# An antibody Fv against Anopheles galectin

The target was a galectin from Anopheles, possibly a single domain of it: MALMLPIFNPEMPCLGAILGGLQPGKKIIVQGTLTADRFNINLQYGPEVDPRDDTALHLSIRPGDRRIVRNTYVDQCWQDEERSGGCPISTGEPFTLEIRVKDTHYSIRFNDEKYCTFSHRMPFEMVNFIHLGAGASIDSVLETF

The starting antibody Fv had these heavy and light chains: VH: QVQLQESGPGLVKPSETLSLTCTVSGFSISRHHWHWVRQAPGKGLEWLGVIDDSGYTYYNTPFTSRLTISVDTSKNQFSLKLSSVTAADTAVYYCAREDVSTLDHWGQGTLVTVSS VL: EIVLTQSPDFQSVTPKEKVTITCRASQSIGLYLHWYQQKPDQSPKLLIKHTSILESGIPSRFSGSGSGTDFTLTINSLEAEDAATYYCQQYNSRSWTFGQGTKLEIK

Here is the predicted structure of the unmutated complex.
Amino acid sequence: MALMLPIFNPEMPCLGAILGGLQPGKKIIVQGTLTADRFNINLQYGPEVDPRDDTALHLSIRPGDRRIVRNTYVDQCWQDEERSGGCPISTGEPFTLEIRVKDTHYSIRFNDEKYCTFSHRMPFEMVNFIHLGAGASIDSVLETF
Amino acid sequence: QVQLQESGPGLVKPSETLSLTCTVSGFSISRHHWHWVRQAPGKGLEWLGVIDDSGYTYYNTPFTSRLTISVDTSKNQFSLKLSSVTAADTAVYYCAREDVSTLDHWGQGTLVTVSS
Amino acid sequence: EIVLTQSPDFQSVTPKEKVTITCRASQSIGLYLHWYQQKPDQSPKLLIKHTSILESGIPSRFSGSGSGTDFTLTINSLEAEDAATYYCQQYNSRSWTFGQGTKLEIK
């Protein structure tokens, strides 16, 4: 069952609806604390996770591997991974993640520090769900300008 | 701690340009969005506009033709210019920081009077 | 433009009373509403964020509720220091707006 954004203190994993899709100037803000060595966030075309719907941005946060993997998922296939930049957050520490939508890319920030960009491979206007997997305790998920 | 301080002339003549600077200390200006809000004497708060981390600005509709917000990262400052002022622009002007879509830190405000 | 209309504009209040201030939006804003407190000759101060979440350091006698177009700020057991003007503010649209304010004075 998809939740309406903003979401506060959800049971994990959770699915949030992005009504009307994304547009330039929008940002998604996630505040929480990692509880495991893997936590995935997906901006999806649809609500399904098994099999997963097409995903315009997949973030796989892996503090144990010192890595955050960025990718897309299209027609049940993972595409090319982007893995540079290390992992700026640790298990047990509170974090703020911002995904800022720009004309040509997502700008991704952790704890007010720019982490990376991810060029649009798929139309951001079609993104209508955010899925947050197990591996974190989440305080809030916001969609704002 | 984050601190914001407005500065600029307290008196501006009609038809001239109101110019204010907000000096930010304790935090890098390039990490957040920064706002200007004003309050006419005895009146409510009026949102003027914002500048984001990429330098993109968005202004409240009545001010679109007269307002410019800019940033100087080397001085850790952002500025407001309001052209063609009238007595209706007399107000206390506040700068503010946006954090997680809230205005969590405000300057003390500076009164600008538009008078000949 | 999203217009926020507060009620009342002004209220004279007695300490220890429960006080309710309303904010109505001209269109649905979901839960995208904040409340600010402004004491005389001071800058506004964030009081309640995201409709109902108290900002750090704000006393528990303050609470917020509502959704869509109708929102409420409540002060349970008013204290003298709560004499101030209260503003709602929406952040649902790219252009932010404030309500006109509600001034509370002590009787």
């Amino acid at each position: 069952m998809a939740l309406m954004l903003p979401i506060f203190n959800p049971e994990m994993p959770c699915l949030g609806a992005i009504l009307g899709g994304l547009q330039p100037g929008k940002k998604i803000i996630v505040q929480g604390t990692l509880t495991a060595d893997r936590f995935n966030i997906n901006l999806q075309y649809g609500p399904e996770v098994d099999p997963r719907d097409d995903t315009a941005l997949h973030l796989s946060i892996r503090p144990g591997d010192r890595r955050i993997v960025r990718n897309t998922y299209v027609d049940q296939c993972w595409q090319d991974e982007e893995r540079s930049g290390g992992c700026p957050i640790s298990t047990g520490e509170p974090f703020t993640l911002e995904i800022r939508v720009k004309d040509t890319h997502y700008s991704i920030r952790f704890n007010d520090e720019k982490y990376c960009t991810f060029s649009h491979r798929m139309p951001f206007e079609m993104v209508n769900f955010i899925h947050l997997g197990a591996g974190a305790s989440i305080d809030s998920v916001l969609e704002t300008f | 701690q984050v601190q914001l301080q407005e500065s600029g002339p307290g008196l501006v003549k009609p038809s001239e340009t109101l110019s204010l600077t907000c000096t930010v200390s304790g935090f890098s200006i390039s990490r957040h969005h920064w706002h200007w809000v004003r309050q006419a004497p005895g009146k409510g708060l009026e949102w003027l506009g914002v500048i984001d981390d990429s330098g993109y600005t968005y202004y409240n509709t009545p001010f679109t033709s007269r307002l410019t917000i800019s940033v100087d990262t080397s001085k850790n400052q952002f500025s407001l210019k309001l052209s063609s002022v009238t007595a209706a622009d007399t107000a206390v002007y506040y700068c503010a920081r946006e954090d997680v879509s809230t205005l969590d830190h405000w300057g003390q405000g500076t009164l600008v009077t538009v008078s000949s | 433009e999203i217009v926020l209309t507060q009620s009342p504009d002004f209220q004279s209040v007695t300490p220890k009373e429960k006080v309710t201030i309303t904010c109505r939006a001209s269109q649905s804003i979901g839960l995208y509403l904040h409340w600010y407190q402004q004491k005389p000759d001071q800058s506004p101060k964030l009081l309640i964020k995201h409709t109902s979440i108290l900002e750090s350091g704000i006393p528990s006698r303050f609470s917020g509720s509502g959704s869509g177009t109708d929102f409420t700020l409540t002060i349970n057991s008013l204290e003298a220091e709560d004499a101030a003007t209260y503003y709602c503010q929406q952040y649902n649209s790219r252009s932010w707006t404030f309500g006109q304010g509600t001034k509370l004075e002590i009787k």

Let's begin with the site, numbering each chain sequentially rather than by an antibody scheme. The heavy chain faced a charged surface, where target K27, R100, K102 and R109 lay alongside the acidic D112 and E113. The light chain covered the nonpolar target residues P6 and F8 and the terminal stretch from L142 to F145.

Every structure and outcome here came from computation, and none from measurement. Each round tried one replacement on the working design, the best design up to that point.

## The heavy loops and the light-chain surface

Round one brought heavy R31W, and as a result predicted affinity held. In CDR-H1, arginine had rested against target D112 and formed a salt bridge with E113. Tryptophan lay against E113 instead, while its backbone hydrogen-bonded to target R109. The exchange seemed roughly even, and arginine stayed.

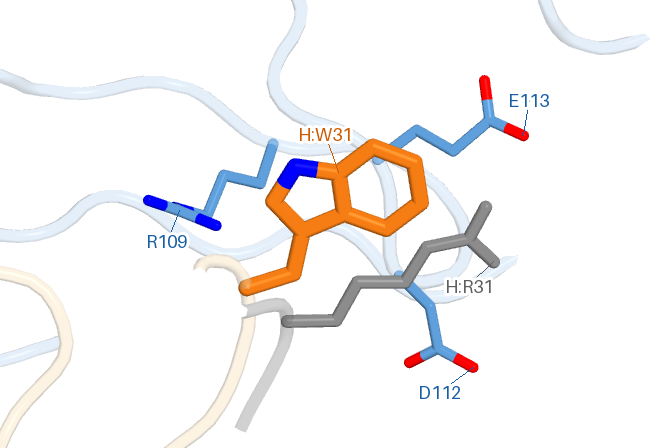
Heavy R31W is shown with the old side chain gray, the new one orange, and target R109, D112 and E113 blue. The close-ups each come from a single predicted structure, whose polar contacts are dashed; a bond that most other predictions lack is treated as absent in the text.

The light Y32F variant looked like a far worse binder than the working design in the predictions. This CDR-L1 tyrosine had leaned on target P6 and E143 and hydrogen-bonded to the E143 backbone. Phenylalanine gave no reliable model of the complex, but because it lacks only the hydroxyl, that bond probably mattered.

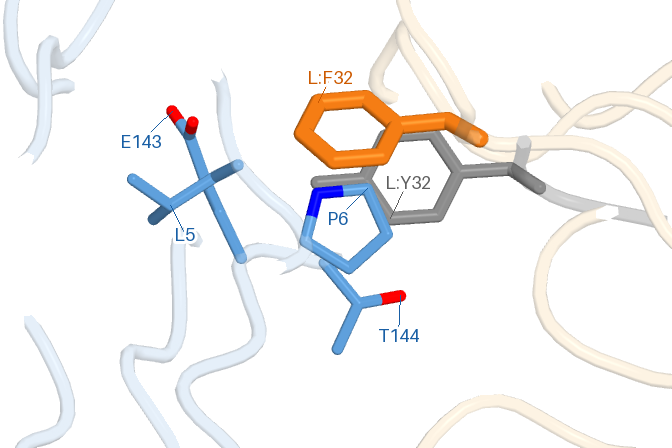
Light Y32F is shown with target L5, P6, E143 and T144.

Where heavy V100Y was made, computed affinity slipped. The CDR-H3 valine had nestled against target I29 and Q31. The tyrosine variant could not be placed with confidence, so we can only infer that its ring was too bulky for this spot.

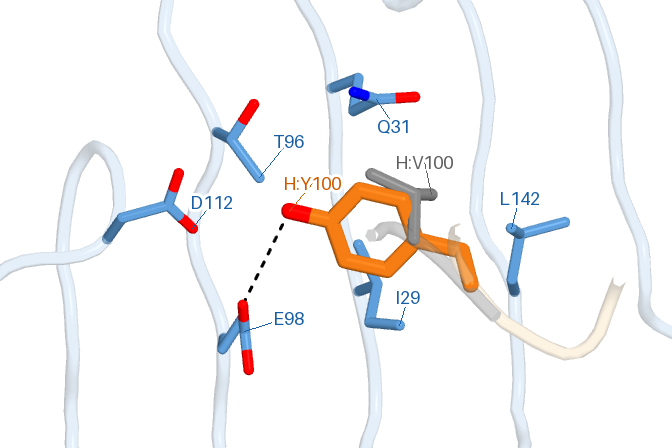
Heavy V100Y appears with target residues including I29 and Q31.

As a result of light H50M, predicted affinity fell sharply. In CDR-L2, histidine had lain against target F8 and L142, whereas the methionine variant had no dependable binding geometry. A flat ring may have suited F8 better than a flexible chain.

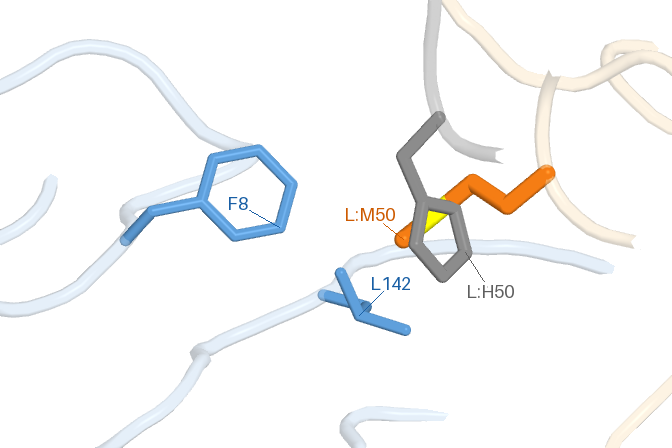
Light H50M is drawn beside target F8 and L142.

The light N92Y variant was modelled as neither a better nor a worse binder. Both side chains at this CDR-L3 position only grazed target F145, so the larger ring found little to engage. Heavy H32 also lost its contact with target D112. The starting sequence remained the working design.

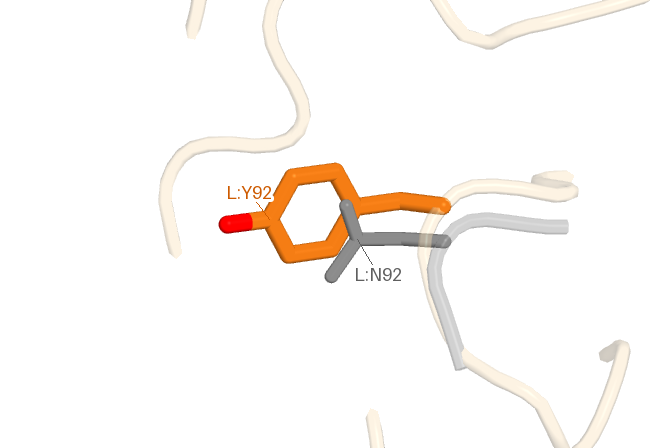
Light N92Y appears with no target residue close enough to draw.

With light G30I, expected affinity climbed. Glycine in CDR-L1 had made no lasting target contact, while isoleucine brushed target L5 and P6. A little extra nonpolar contact may have helped, though so light a touch hardly settled the explanation. I30 entered the working design.

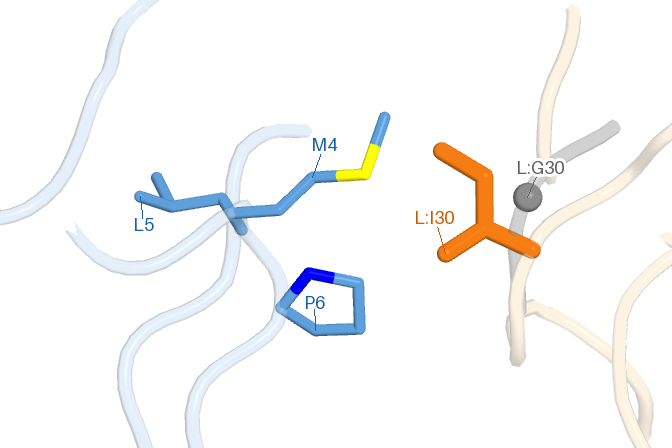
Light G30I is shown with target M4, L5 and P6.

## Around the target's C-terminus

Light Y32M caused a large decrease in predicted affinity. Tyrosine had been touching target P6 and T144, still bonded to the E143 backbone, and methionine yielded no trustworthy complex. Like phenylalanine, it offered a hydrophobic side chain without a hydrogen-bond donor, which again pointed to the hydroxyl.

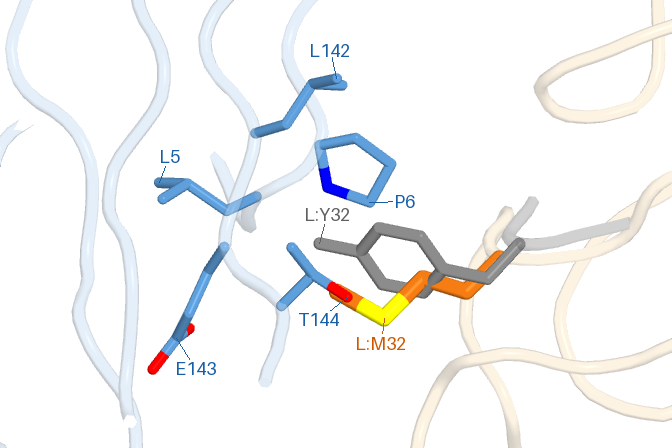
Light Y32M appears with target residues including P6, E143 and T144.

The light R94M variant looked like a much weaker binder in the computation. This CDR-L3 arginine had rested on target F145 and hydrogen-bonded to the backbone of target P24. Methionine kept much of the length without the charged tip, but its complex was too uncertain to show which contacts survived.

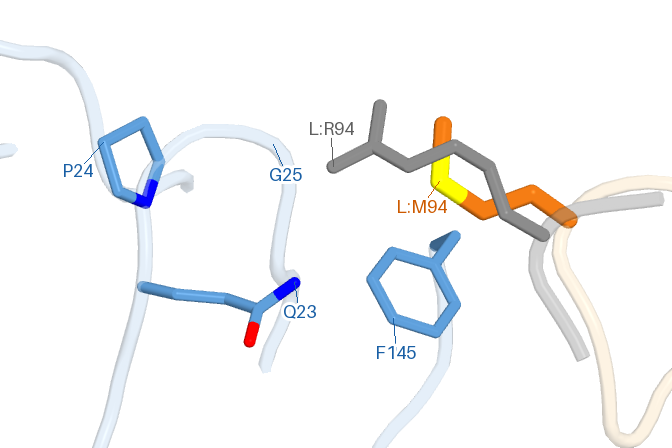
Light R94M is drawn with target Q23, P24, G25 and F145.

Where heavy S101E was made, modelled affinity dropped steeply. The small CDR-H3 serine had hydrogen-bonded to target T144, and no convincing arrangement emerged for glutamate. A longer, charged side chain was plausibly hard to fit where a hydroxyl had sufficed. Serine stayed.

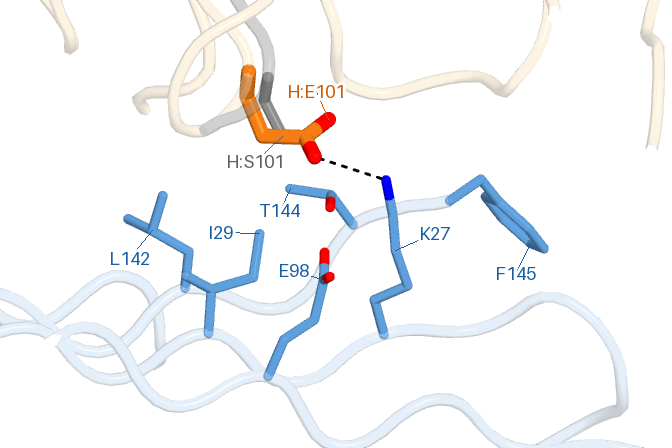
Heavy S101E appears with target residues including K27, I29 and T144.

## The basic patch and the F145 edge

As a result of heavy S54D, predicted affinity increased. In the working design, this CDR-H2 serine had only skimmed target K102. Aspartate formed salt bridges with both K102 and target K114, joining heavy D52 and D53 in an acidic run opposite basic side chains. That charge match probably explained the gain, and D54 was carried forward.

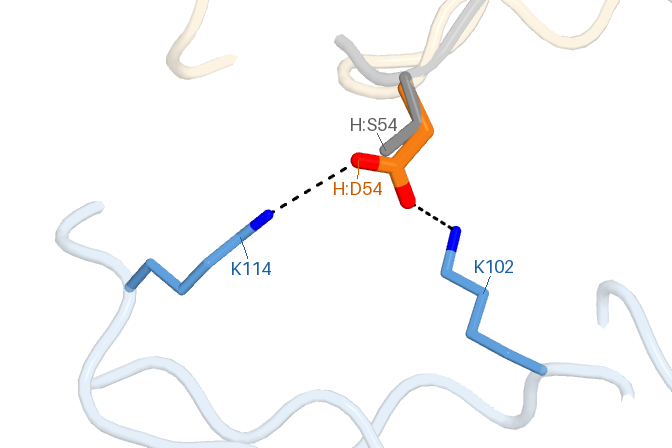
Heavy S54D is shown with target K102 and K114.

The light R94L variant was predicted to bind far worse than the working design. Leucine kept the contact with target F145 but lost the bond to the P24 backbone. Elsewhere, heavy Y56 met target K102, heavy Y58 met target G25, and light W96 hydrogen-bonded to the F145 backbone. Those additions evidently did not compensate.

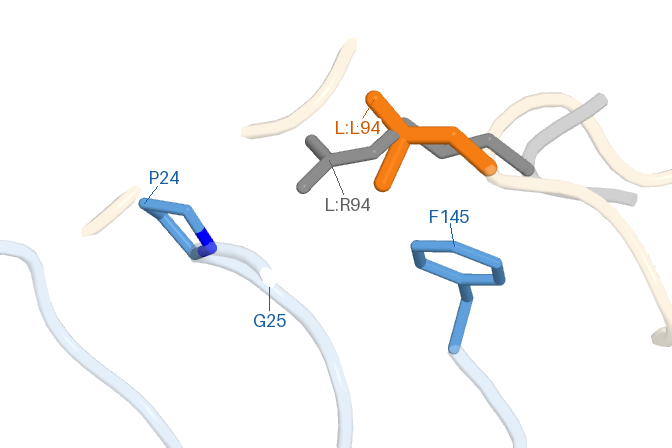
Light R94L is drawn with target P24, G25 and F145.

With light R94N, computed affinity also plunged. Asparagine touched target F145 but, although polar, did not reproduce arginine's bond to P24. Heavy Y58 gained contact and a hydrogen bond with target G25, while target T144 traded its bond with heavy S101 for one with the light Y91 backbone. Polarity alone seemed insufficient, and arginine remained.

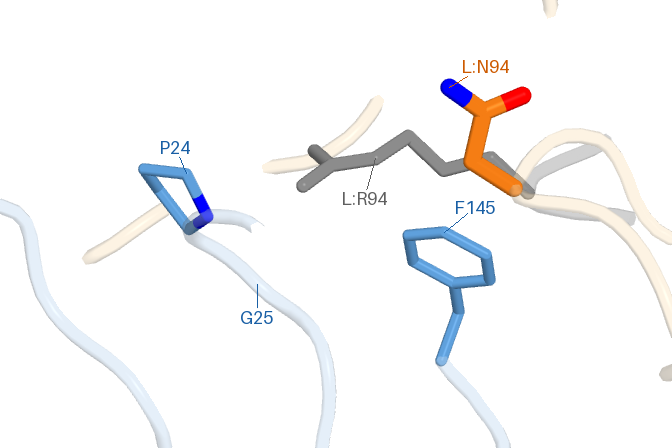
Light R94N appears beside target P24, G25 and F145.

Heavy H33D produced a large increase in predicted affinity. Histidine in CDR-H1 had hydrogen-bonded to target K27, whereas aspartate made salt bridges with both K27 and target R100. Heavy R31 also gained a hydrogen bond to the backbone of target N111. As at heavy 54, one carboxylate engaged a pair of basic residues, the likely source of the benefit. D33 joined the working design.

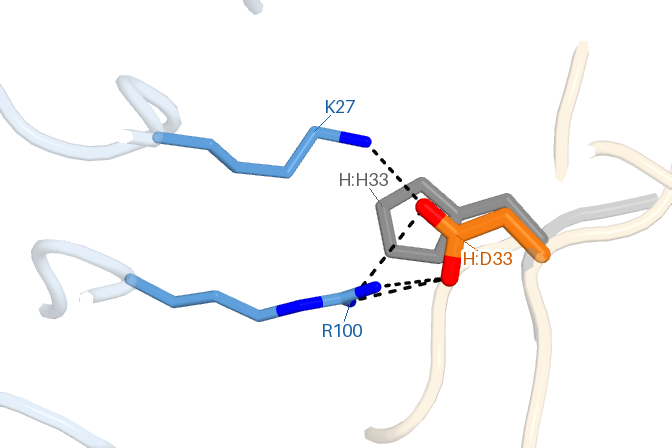
Heavy H33D is shown with target K27 and R100.

## From the N-terminal loop across the site

The light I30L variant looked about equal to the working design in predicted binding. Isoleucine had by then settled against target P6, and leucine reached target M4 instead. One nonpolar contact apparently stood in for another, and isoleucine was retained.

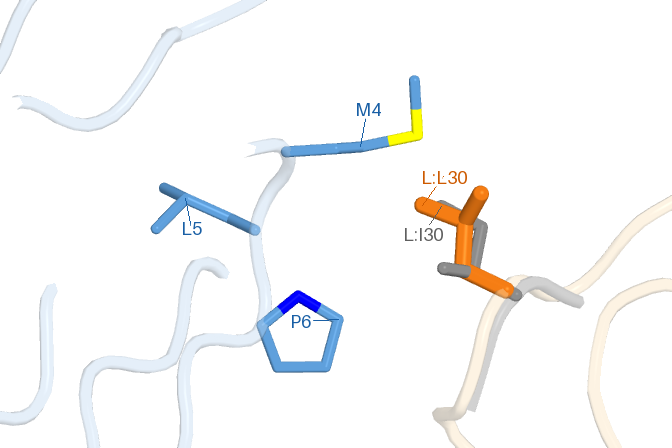
Light I30L is drawn with target M4, L5 and P6.

Where heavy D99E was made, expected affinity was preserved. Both acids at this CDR-H3 position sat near the negative charge of target D112, so lengthening the side chain presumably left any repulsion in place. Aspartate stayed.

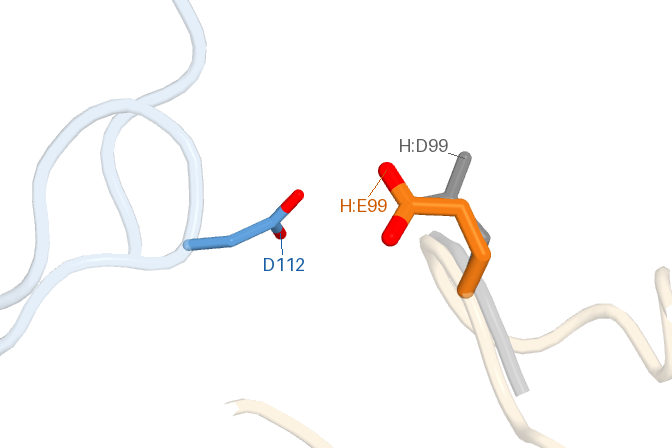
Heavy D99E appears beside target D112.

As a result of light R94Y, modelled affinity decreased greatly. Tyrosine lay against target F145, as arginine had. Target T144 lost its contacts with heavy S101 and light Y32 but bonded to the light Y91 backbone, and heavy Y58 met target G25. Arginine's bond to target P24 was already absent from this working design, so that bond could not explain every loss here. Its charge or shape may have helped seat the neighboring loops.

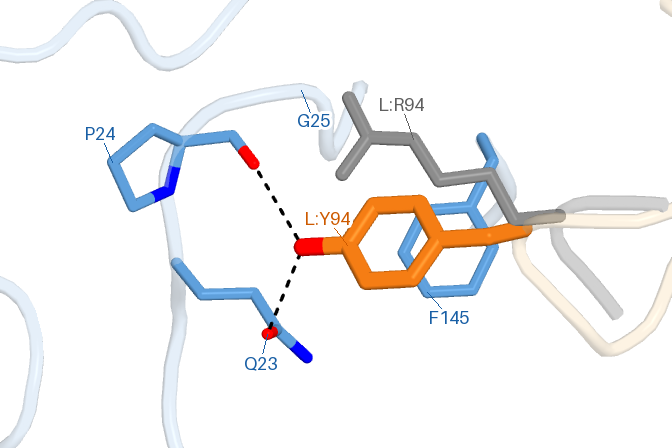
Light R94Y is shown with target Q23, P24, G25 and F145.

The heavy D33P variant looked like a worse binder in the predictions. Aspartate's salt bridges to target K27 and R100 gave way to glancing contacts, and light I30 came away from target P6. Losing the charge was the likeliest cause, though proline may also have constrained the loop. D33 was kept.

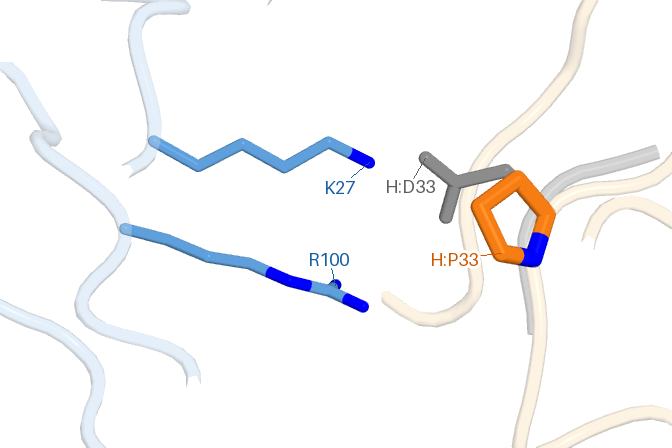
Heavy D33P is drawn with target K27 and R100.

## The whole interface

The best design of the series carried light G30I, heavy S54D and heavy H33D. Its interface was modelled with confidence, and it ranked far above the start in predicted binding.

Its sequence was: VH: QVQLQESGPGLVKPSETLSLTCTVSGFSISRHDWHWVRQAPGKGLEWLGVIDDDGYTYYNTPFTSRLTISVDTSKNQFSLKLSSVTAADTAVYYCAREDVSTLDHWGQGTLVTVSS VL: EIVLTQSPDFQSVTPKEKVTITCRASQSIILYLHWYQQKPDQSPKLLIKHTSILESGIPSRFSGSGSGTDFTLTINSLEAEDAATYYCQQYNSRSWTFGQGTKLEIK

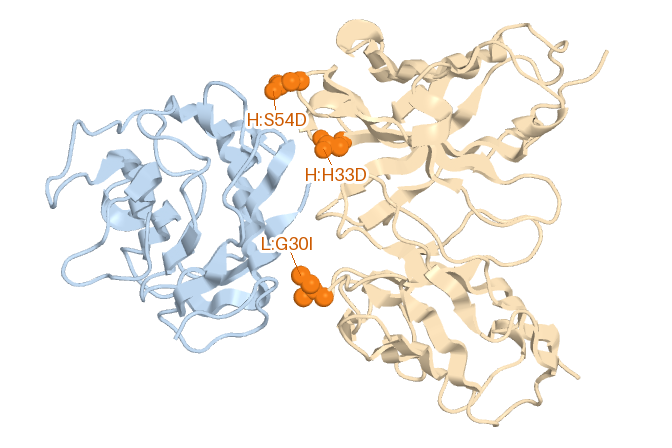
The whole final complex shows the target in pale blue, the binder in pale orange, and side chains that differ from the start as orange spheres.

So what did this target want from a binder? On the heavy side, the predictions favored acids facing its basic patch: D33 and E98 toward target K27, D33 also toward target R100, and D52, D53 and D54 across target R100, K102, R109 and K114. In CDR-H3 they favored compact residues, with valine at heavy 100 against target I29 and Q31, and serine at heavy 101 bonded to target T144.

On the light side, they favored isoleucine or leucine at 30 near the target's N-terminus, tyrosine at 32 bonded to the target E143 backbone, histidine at 50 against target F8, and arginine at 94 against target F145. They argued against a bulky ring at heavy 100, glutamate at heavy 101, proline at heavy 33, and giving up light Y32, H50 or R94, even for a side chain of similar size.